# Designing a minibinder against a Rhynchospora DC-UbP/UBTD2 N-terminal domain-containing protein

Target sequence: MGCAGSTPSGAEETPKKLRKPKPWKHTEAITVEQLRQMRDEFWDTSPHYGGRKEIWDALKAATEADLSLAQAIIDSAGIIVSNPDLSLCYDALGNKYELPKFVLSEPTNLIRDS

Starting binder sequence: SMEEALAEILKLVANNERLRRRFLKAAIEYTAVMREIRRNGATPETEREAEELKKEMLKIYREALAALAQ

Predicted starting complex, target first:
């Protein structure tokens, strides 16, 4: 009786395959510390403008994980991926989550030291 | 391999909301520990924390397998 109107989620469970973001270049070279500050500000402020905290936490974790763990996080959170690099995602309630390039990957002109 | 283990875990927890939430929590915590390691370097404590979280994810895998056997 537990399967009335519901499949065992096989058709809905096919994972969307994530891919690495394409290389990108920032308009100006920035340092690792500047990038970290930009990322911290984004993750600290974006939840105030919409979406669910649980989804924002999962997205932050996914962007920092390798691809296989990122896939597991995205699938476990029920995040609907529109762009495989995670730049555009939705949750089951229809909230939209847009992630800028600088949280998805490092720019090619990153300054590592000084 | 870690990739094979993660794929198996995903299949097993797909139909168990409680196990899926526990896995997600452990995975998020694991990424936070790895962030700390990336920013500040590994210490014996952060290495232990990372290992404990890997063990928790494996424990969830075993629990999902046991639930399937019922």

All structures here were computed, and every outcome rests on how a predicted interface was rated, with nothing measured.

## Step 1: L24F and R39I

The mutations L24F and R39I, both in binder helix 2, came out far behind the starting design in the prediction. L24 had rested against target I73, S76 and A77, while R39 had formed a salt bridge with target D40. The mutant could not be placed reliably on the target. Either the bulkier ring or the lost charge could have been responsible.

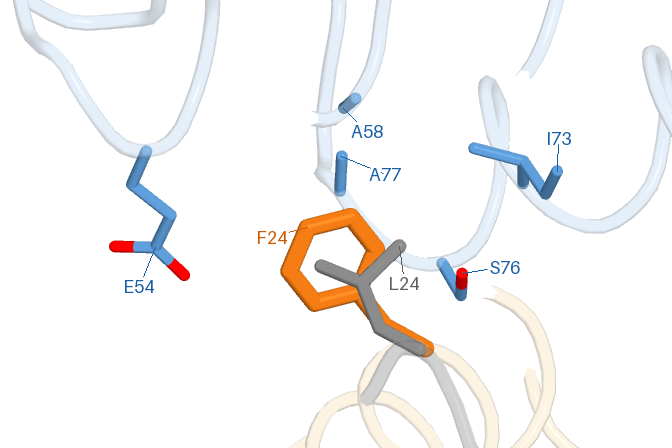
Binder L24F near target E54, A58, I73, S76 and A77, with the old side chain gray, the new one orange and target residues blue. Dashes in these pictures mark polar contacts in a single prediction; only those that persist from model to model count as bonds in the text.

## Step 2: R20Y

R20Y, also in helix 2, was predicted to be very harmful. The arginine had lain against target S76, and with tyrosine the model found no convincing binding arrangement. This suggests that a rigid ring was a poor substitute for the flexible, charged side chain.

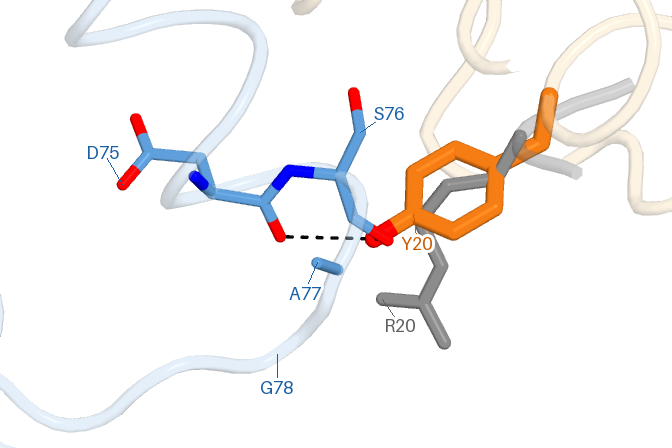
Binder R20Y beside target D75, S76, A77 and G78.

## Step 3: T31V and L58S

Together, T31V in helix 2 and L58S in helix 3 outperformed the starting design in silico, and both entered the running best. T31 had touched target A61; valine kept that contact and also reached target E64. Exchanging a hydroxyl for a methyl plausibly suited the nonpolar surface of A61. Binder position 58 had no lasting target contact in either form, though its contribution could not be separated out.

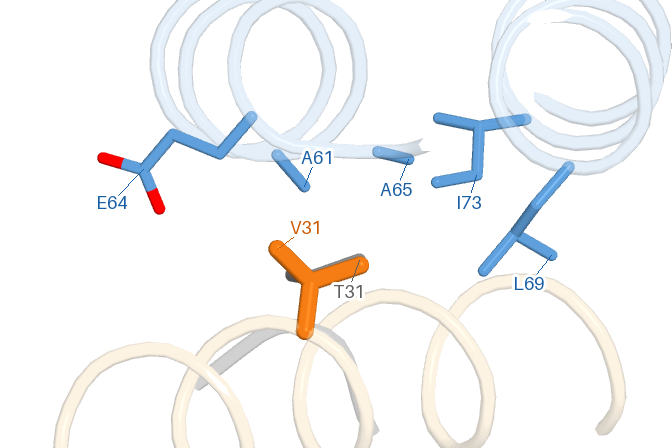
Binder T31V among target A61, E64, A65, L69 and I73.

## Step 4: I28F

I28F, in helix 2, left the design far behind the running best in the prediction. Isoleucine had sat against target A58 and A61, and phenylalanine additionally touched D57 and I73. The binder shifted, however: its L6, L10 and R20 lost contact with target S68, D75 and S76, respectively. Binder E3 gained a hydrogen bond to the backbone of target D66 but came close to its negative charge. The ring was probably too large, gaining local contacts at the expense of the overall fit.

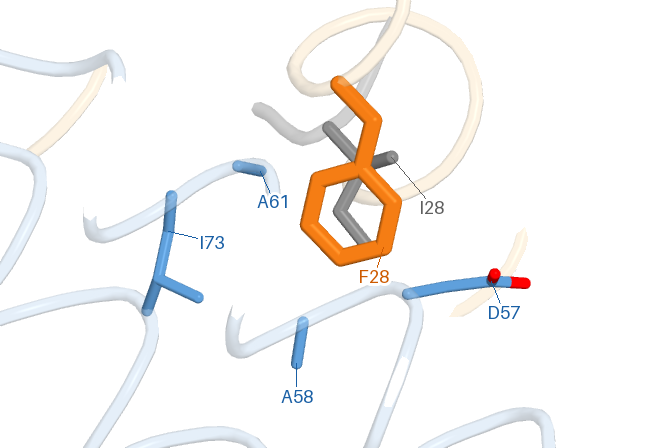
Binder I28F with target D57, A58, A61 and I73.

## Step 5: M2N and E3Y

The helix 1 pair M2N and E3Y was predicted to be helpful and was carried forward. M2 had only grazed target S68, and asparagine made no consistent contact. E3 had leaned on S68, whereas tyrosine covered L69 as well, a reasonable match between a ring and a hydrophobic side chain. Binder S1 gained a hydrogen bond to S68 and A7 met target A72, while L6 and L10 lost contacts. Tyrosine looked the likelier contributor, but this step did not isolate it.

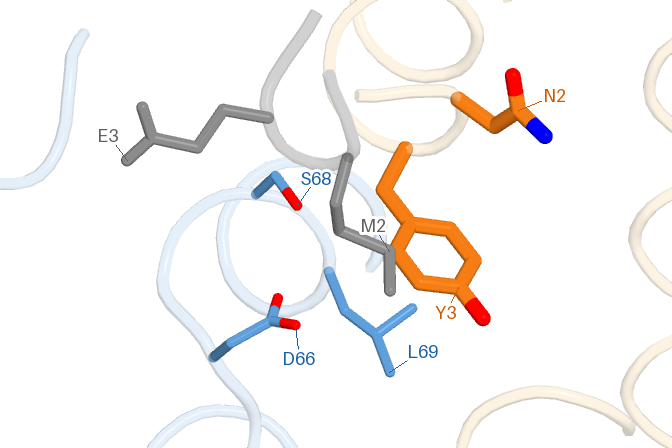
Binder E3Y and M2N near target D66, S68 and L69, with the old binder laid onto the new pose.

## Step 6: F23W and L24M

With F23W and L24M in helix 2, the design underperformed the running best in silico. F23 had touched target A72, and tryptophan spread across L69, A72, I73 and S76. Methionine kept the leucine's contact with target A77 but exchanged I73 for E54, and binder A7 came away from A72. The wider reach of tryptophan may not have compensated for losing leucine against hydrophobic I73.

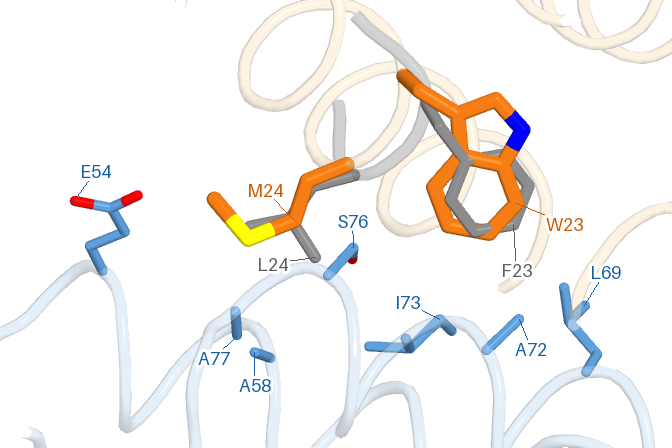
Binder F23W and L24M with target E54, A58, L69, A72, I73, S76 and A77.

## Step 7: L10K and R21E

L10K in helix 1 and R21E in helix 2 came out behind in the prediction. The original residues had only brushed target S76 and E54, respectively, and neither replacement held a contact. Binder S1, Y3 and A7 lost their contacts with target S68, L69 and A72, in that order. The mutations may have unsettled helix 1 indirectly, but their own faint contacts explained little.

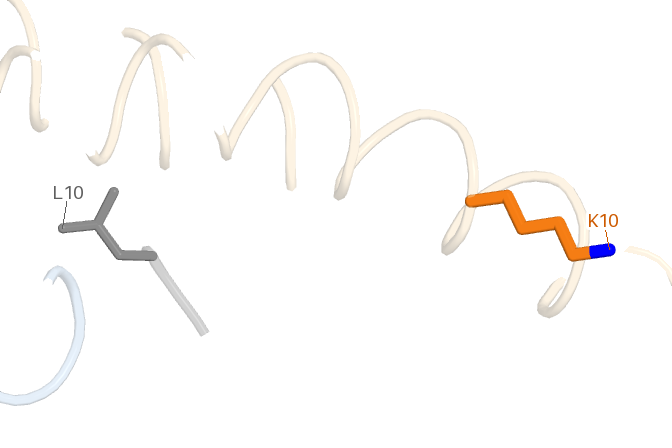
Binder L10K, with the old binder laid onto the new pose and no target residue close enough to draw.

## Step 8: A27G and I28T

Combining A27G and I28T in helix 2 was predicted to be severely harmful. Binder A27 had touched target I73, and I28 had fitted against D57, A58 and A61. No trustworthy complex emerged for the mutant. Both changes removed nonpolar surface, and glycine also tends to destabilize helices, so either could have undermined this patch.

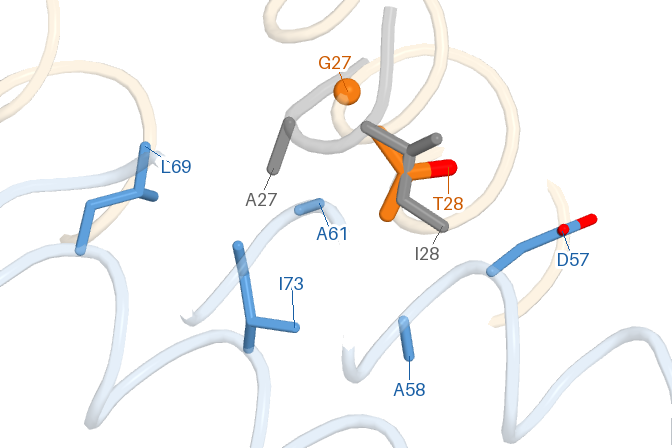
Binder I28T and A27G near target D57, A58, A61, L69 and I73.

## Step 9: R20Y and R35L

R20Y, this time paired with R35L in the same helix, underperformed by a wide margin in silico. R20 had contacted target S76, and R35 had formed a salt bridge with target E64 despite lying near the positive K60. The mutant's placement was again uncertain. Since R20Y alone had done this in step 2, little could be learned about R35L.

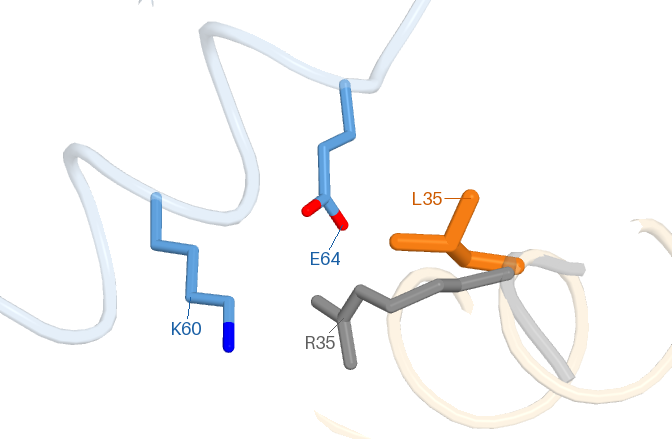
Binder R35L beside target K60 and E64.

## Step 10: Y3E and R35S

The prediction put Y3E with R35S behind the running best. Glutamate at binder position 3 kept the contact with target S68 but gave up L69. Serine at position 35 was no longer a like charge beside target K60, but offered E64 a hydrogen bond in place of the salt bridge. Binder S1 and A7 lost contacts while L6, L10 and L24 gained some. Losing the ring, the charge pair or both could account for the result.

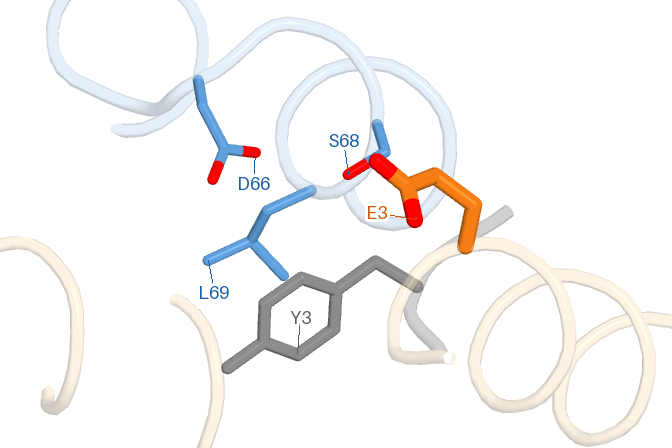
Binder Y3E near target D66, S68 and L69.

## Step 11: A7N and L24F

A7N in helix 1 together with L24F was predicted to do great harm. Asparagine lost the alanine's contact with target A72. Phenylalanine stayed on target A77 but left I73 for E54 and A58, and binder S1 and Y3 lost their holds on S68 and L69. As in step 6, the replacement at position 24 missed I73. Leucine therefore seemed the better fit, although it was never mutated alone.

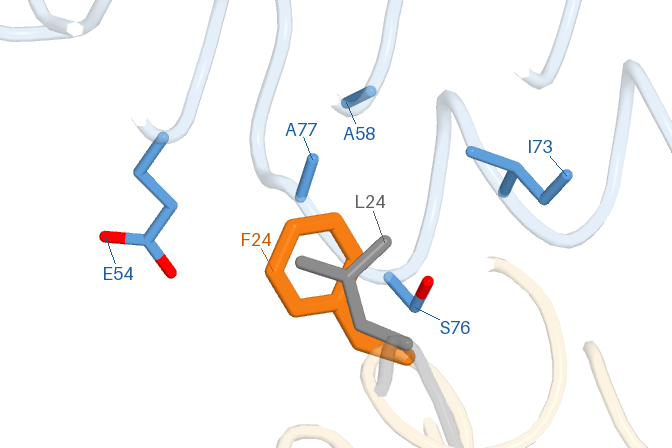
Binder L24F with target E54, A58, I73, S76 and A77.

## Step 12: S1G and R20L

S1G, at the binder's N-terminus, and R20L underperformed in silico. Glycine lacked the serine's hydrogen bond to target S68 and only skimmed D66, while leucine scarcely reached the arginine's partner, target S76. The binder moved, bringing Y3 onto target A65 and D66 and L6 onto L69, and taking A7 and F23 off A72. As with tyrosine, losing arginine's reach and charge may have mattered, though S1G clouded the comparison.

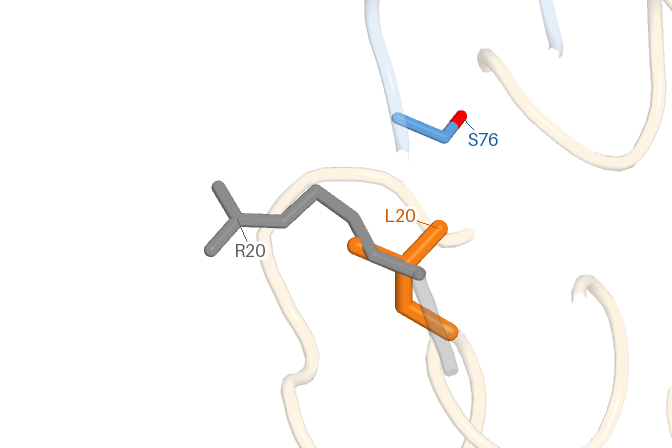
Binder R20L beside target S76.

## Step 13: A32G

A32G, in helix 2, was predicted to be harmless, coming out about level with the running best, and was not kept. Neither residue engaged the target consistently, which probably explained the tolerance.

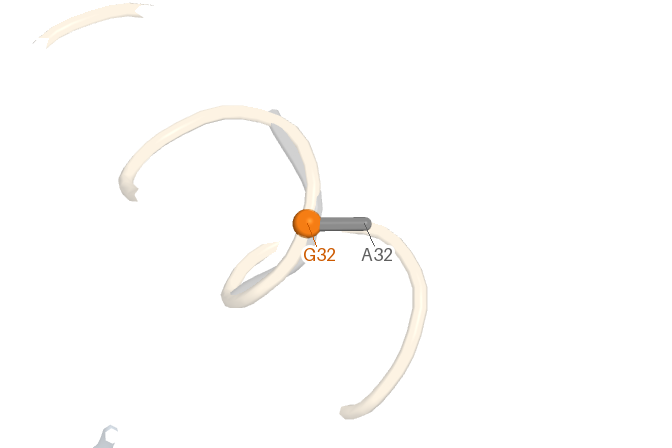
Binder A32G, with no target residue close enough to draw.

## Step 14: Y3E and E47M

Y3E combined with E47M in helix 3 came out behind in the prediction. Binder position 47 made no stable target contact before or after. Glutamate at position 3 again kept target S68 and lost L69, and new contacts from binder L6 and L10 came with the loss of those from S1 and A7. Alongside steps 5 and 10, this supported a preference for tyrosine at position 3.

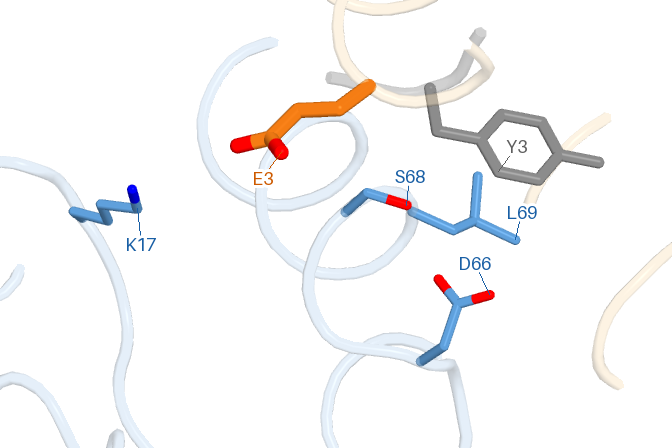
Binder Y3E with target K17, D66, S68 and L69.

## Step 15: N40D

N40D, in helix 2, outperformed the running best in silico and was carried forward. The asparagine had had no regular partner on the target, whereas aspartate formed a salt bridge with target R36. That arginine also lay near binder R39, so the added negative charge may have eased their repulsion.

The binder also shifted: Y3 moved from target S68 to A65 and D66, L6 met L69, and S1 and A7 lost their contacts with S68 and A72. A similar movement had occurred in step 12, making the salt bridge the likelier source of the gain.

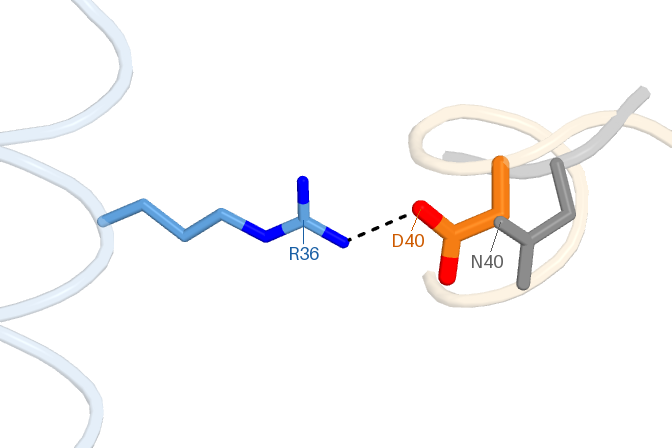
Binder N40D beside target R36.

## Step 16: E4A and R35L

E4A in helix 1 and R35L fell far behind the new running best in the prediction. E4 had made only marginal contact with target S68, and alanine made no steady one. Leucine at position 35 still lay against target E64 but could not pair with its charge. Binder R38 formed a salt bridge with E64 instead, without rescuing the design. Together with step 10, this suggested that the salt bridge from R35 was worth its closeness to target K60, although R35 was never changed alone.

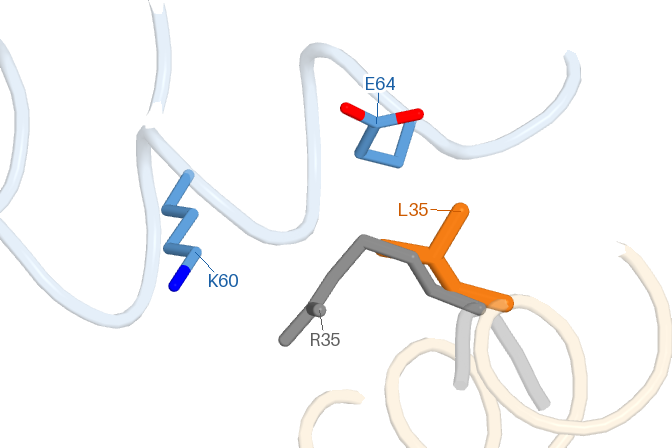
Binder R35L with target K60 and E64.

## Step 17: Y3R

Y3R was predicted to be strongly harmful. Tyrosine had covered target A65, D66 and L69, but arginine merely grazed S68. The binder shifted so that its L6 and A7 left target L69 and its L10 left I73, while F23, A27 and Y30 gained contacts. Like glutamate, arginine failed to reach L69, suggesting that the aromatic ring helped seat helix 1.

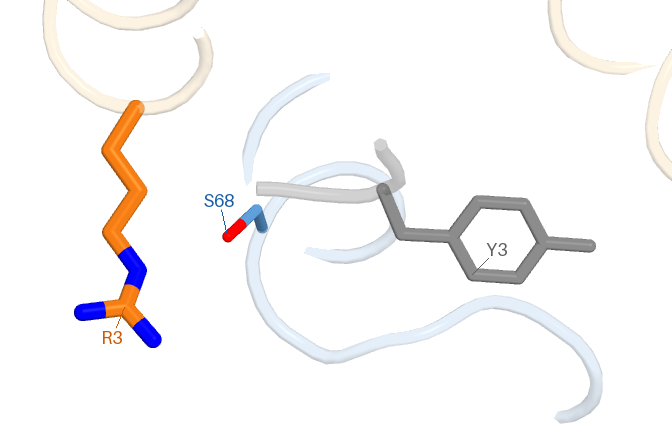
Binder Y3R near target S68, with the old binder laid onto the new pose.

## The final design

The best design overall came from step 15 and carried M2N, E3Y, T31V, N40D and L58S. It came out far ahead of the start in the prediction, with a confidently modelled interface.

Final binder sequence: SNYEALAEILKLVANNERLRRRFLKAAIEYVAVMREIRRDGATPETEREAEELKKEMSKIYREALAALAQ

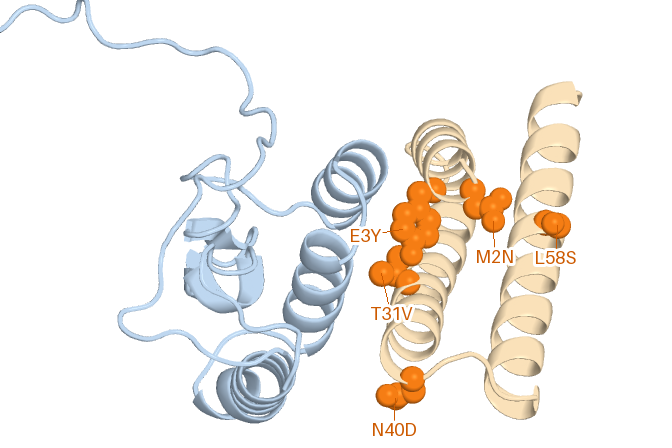
The whole final complex, with the target pale blue, the binder pale orange and side chains that differ from the start as orange spheres.

## What this target wants from a binder

The predictions favored a mostly nonpolar centre built from modestly sized side chains. Binder L24 lay on target I73, S76 and A77, I28 on D57, A58 and A61, and V31 on A61 and E64. On helix 1, they favored tyrosine at position 3 against target A65, D66 and L69, supported by L6 and A7 on L69 and by L10 on A72 and I73.

Around this centre, they favored specific polar partners. Binder R20 donated a hydrogen bond to the backbone of target S76. Salt bridges joined binder R35 to target E64, binder R39 to target D40, and binder D40 to target R36.

The predictions argued most directly against tyrosine at binder position 20, phenylalanine at 28 and arginine at 3, each tested alone. Paired mutations also cautioned against glutamate at 3, replacing L24, trimming A27 and I28 together, and removing the positive charge at 35 or 39. Touching more target residues was no guarantee of better predicted binding, especially when a larger side chain displaced its neighbours.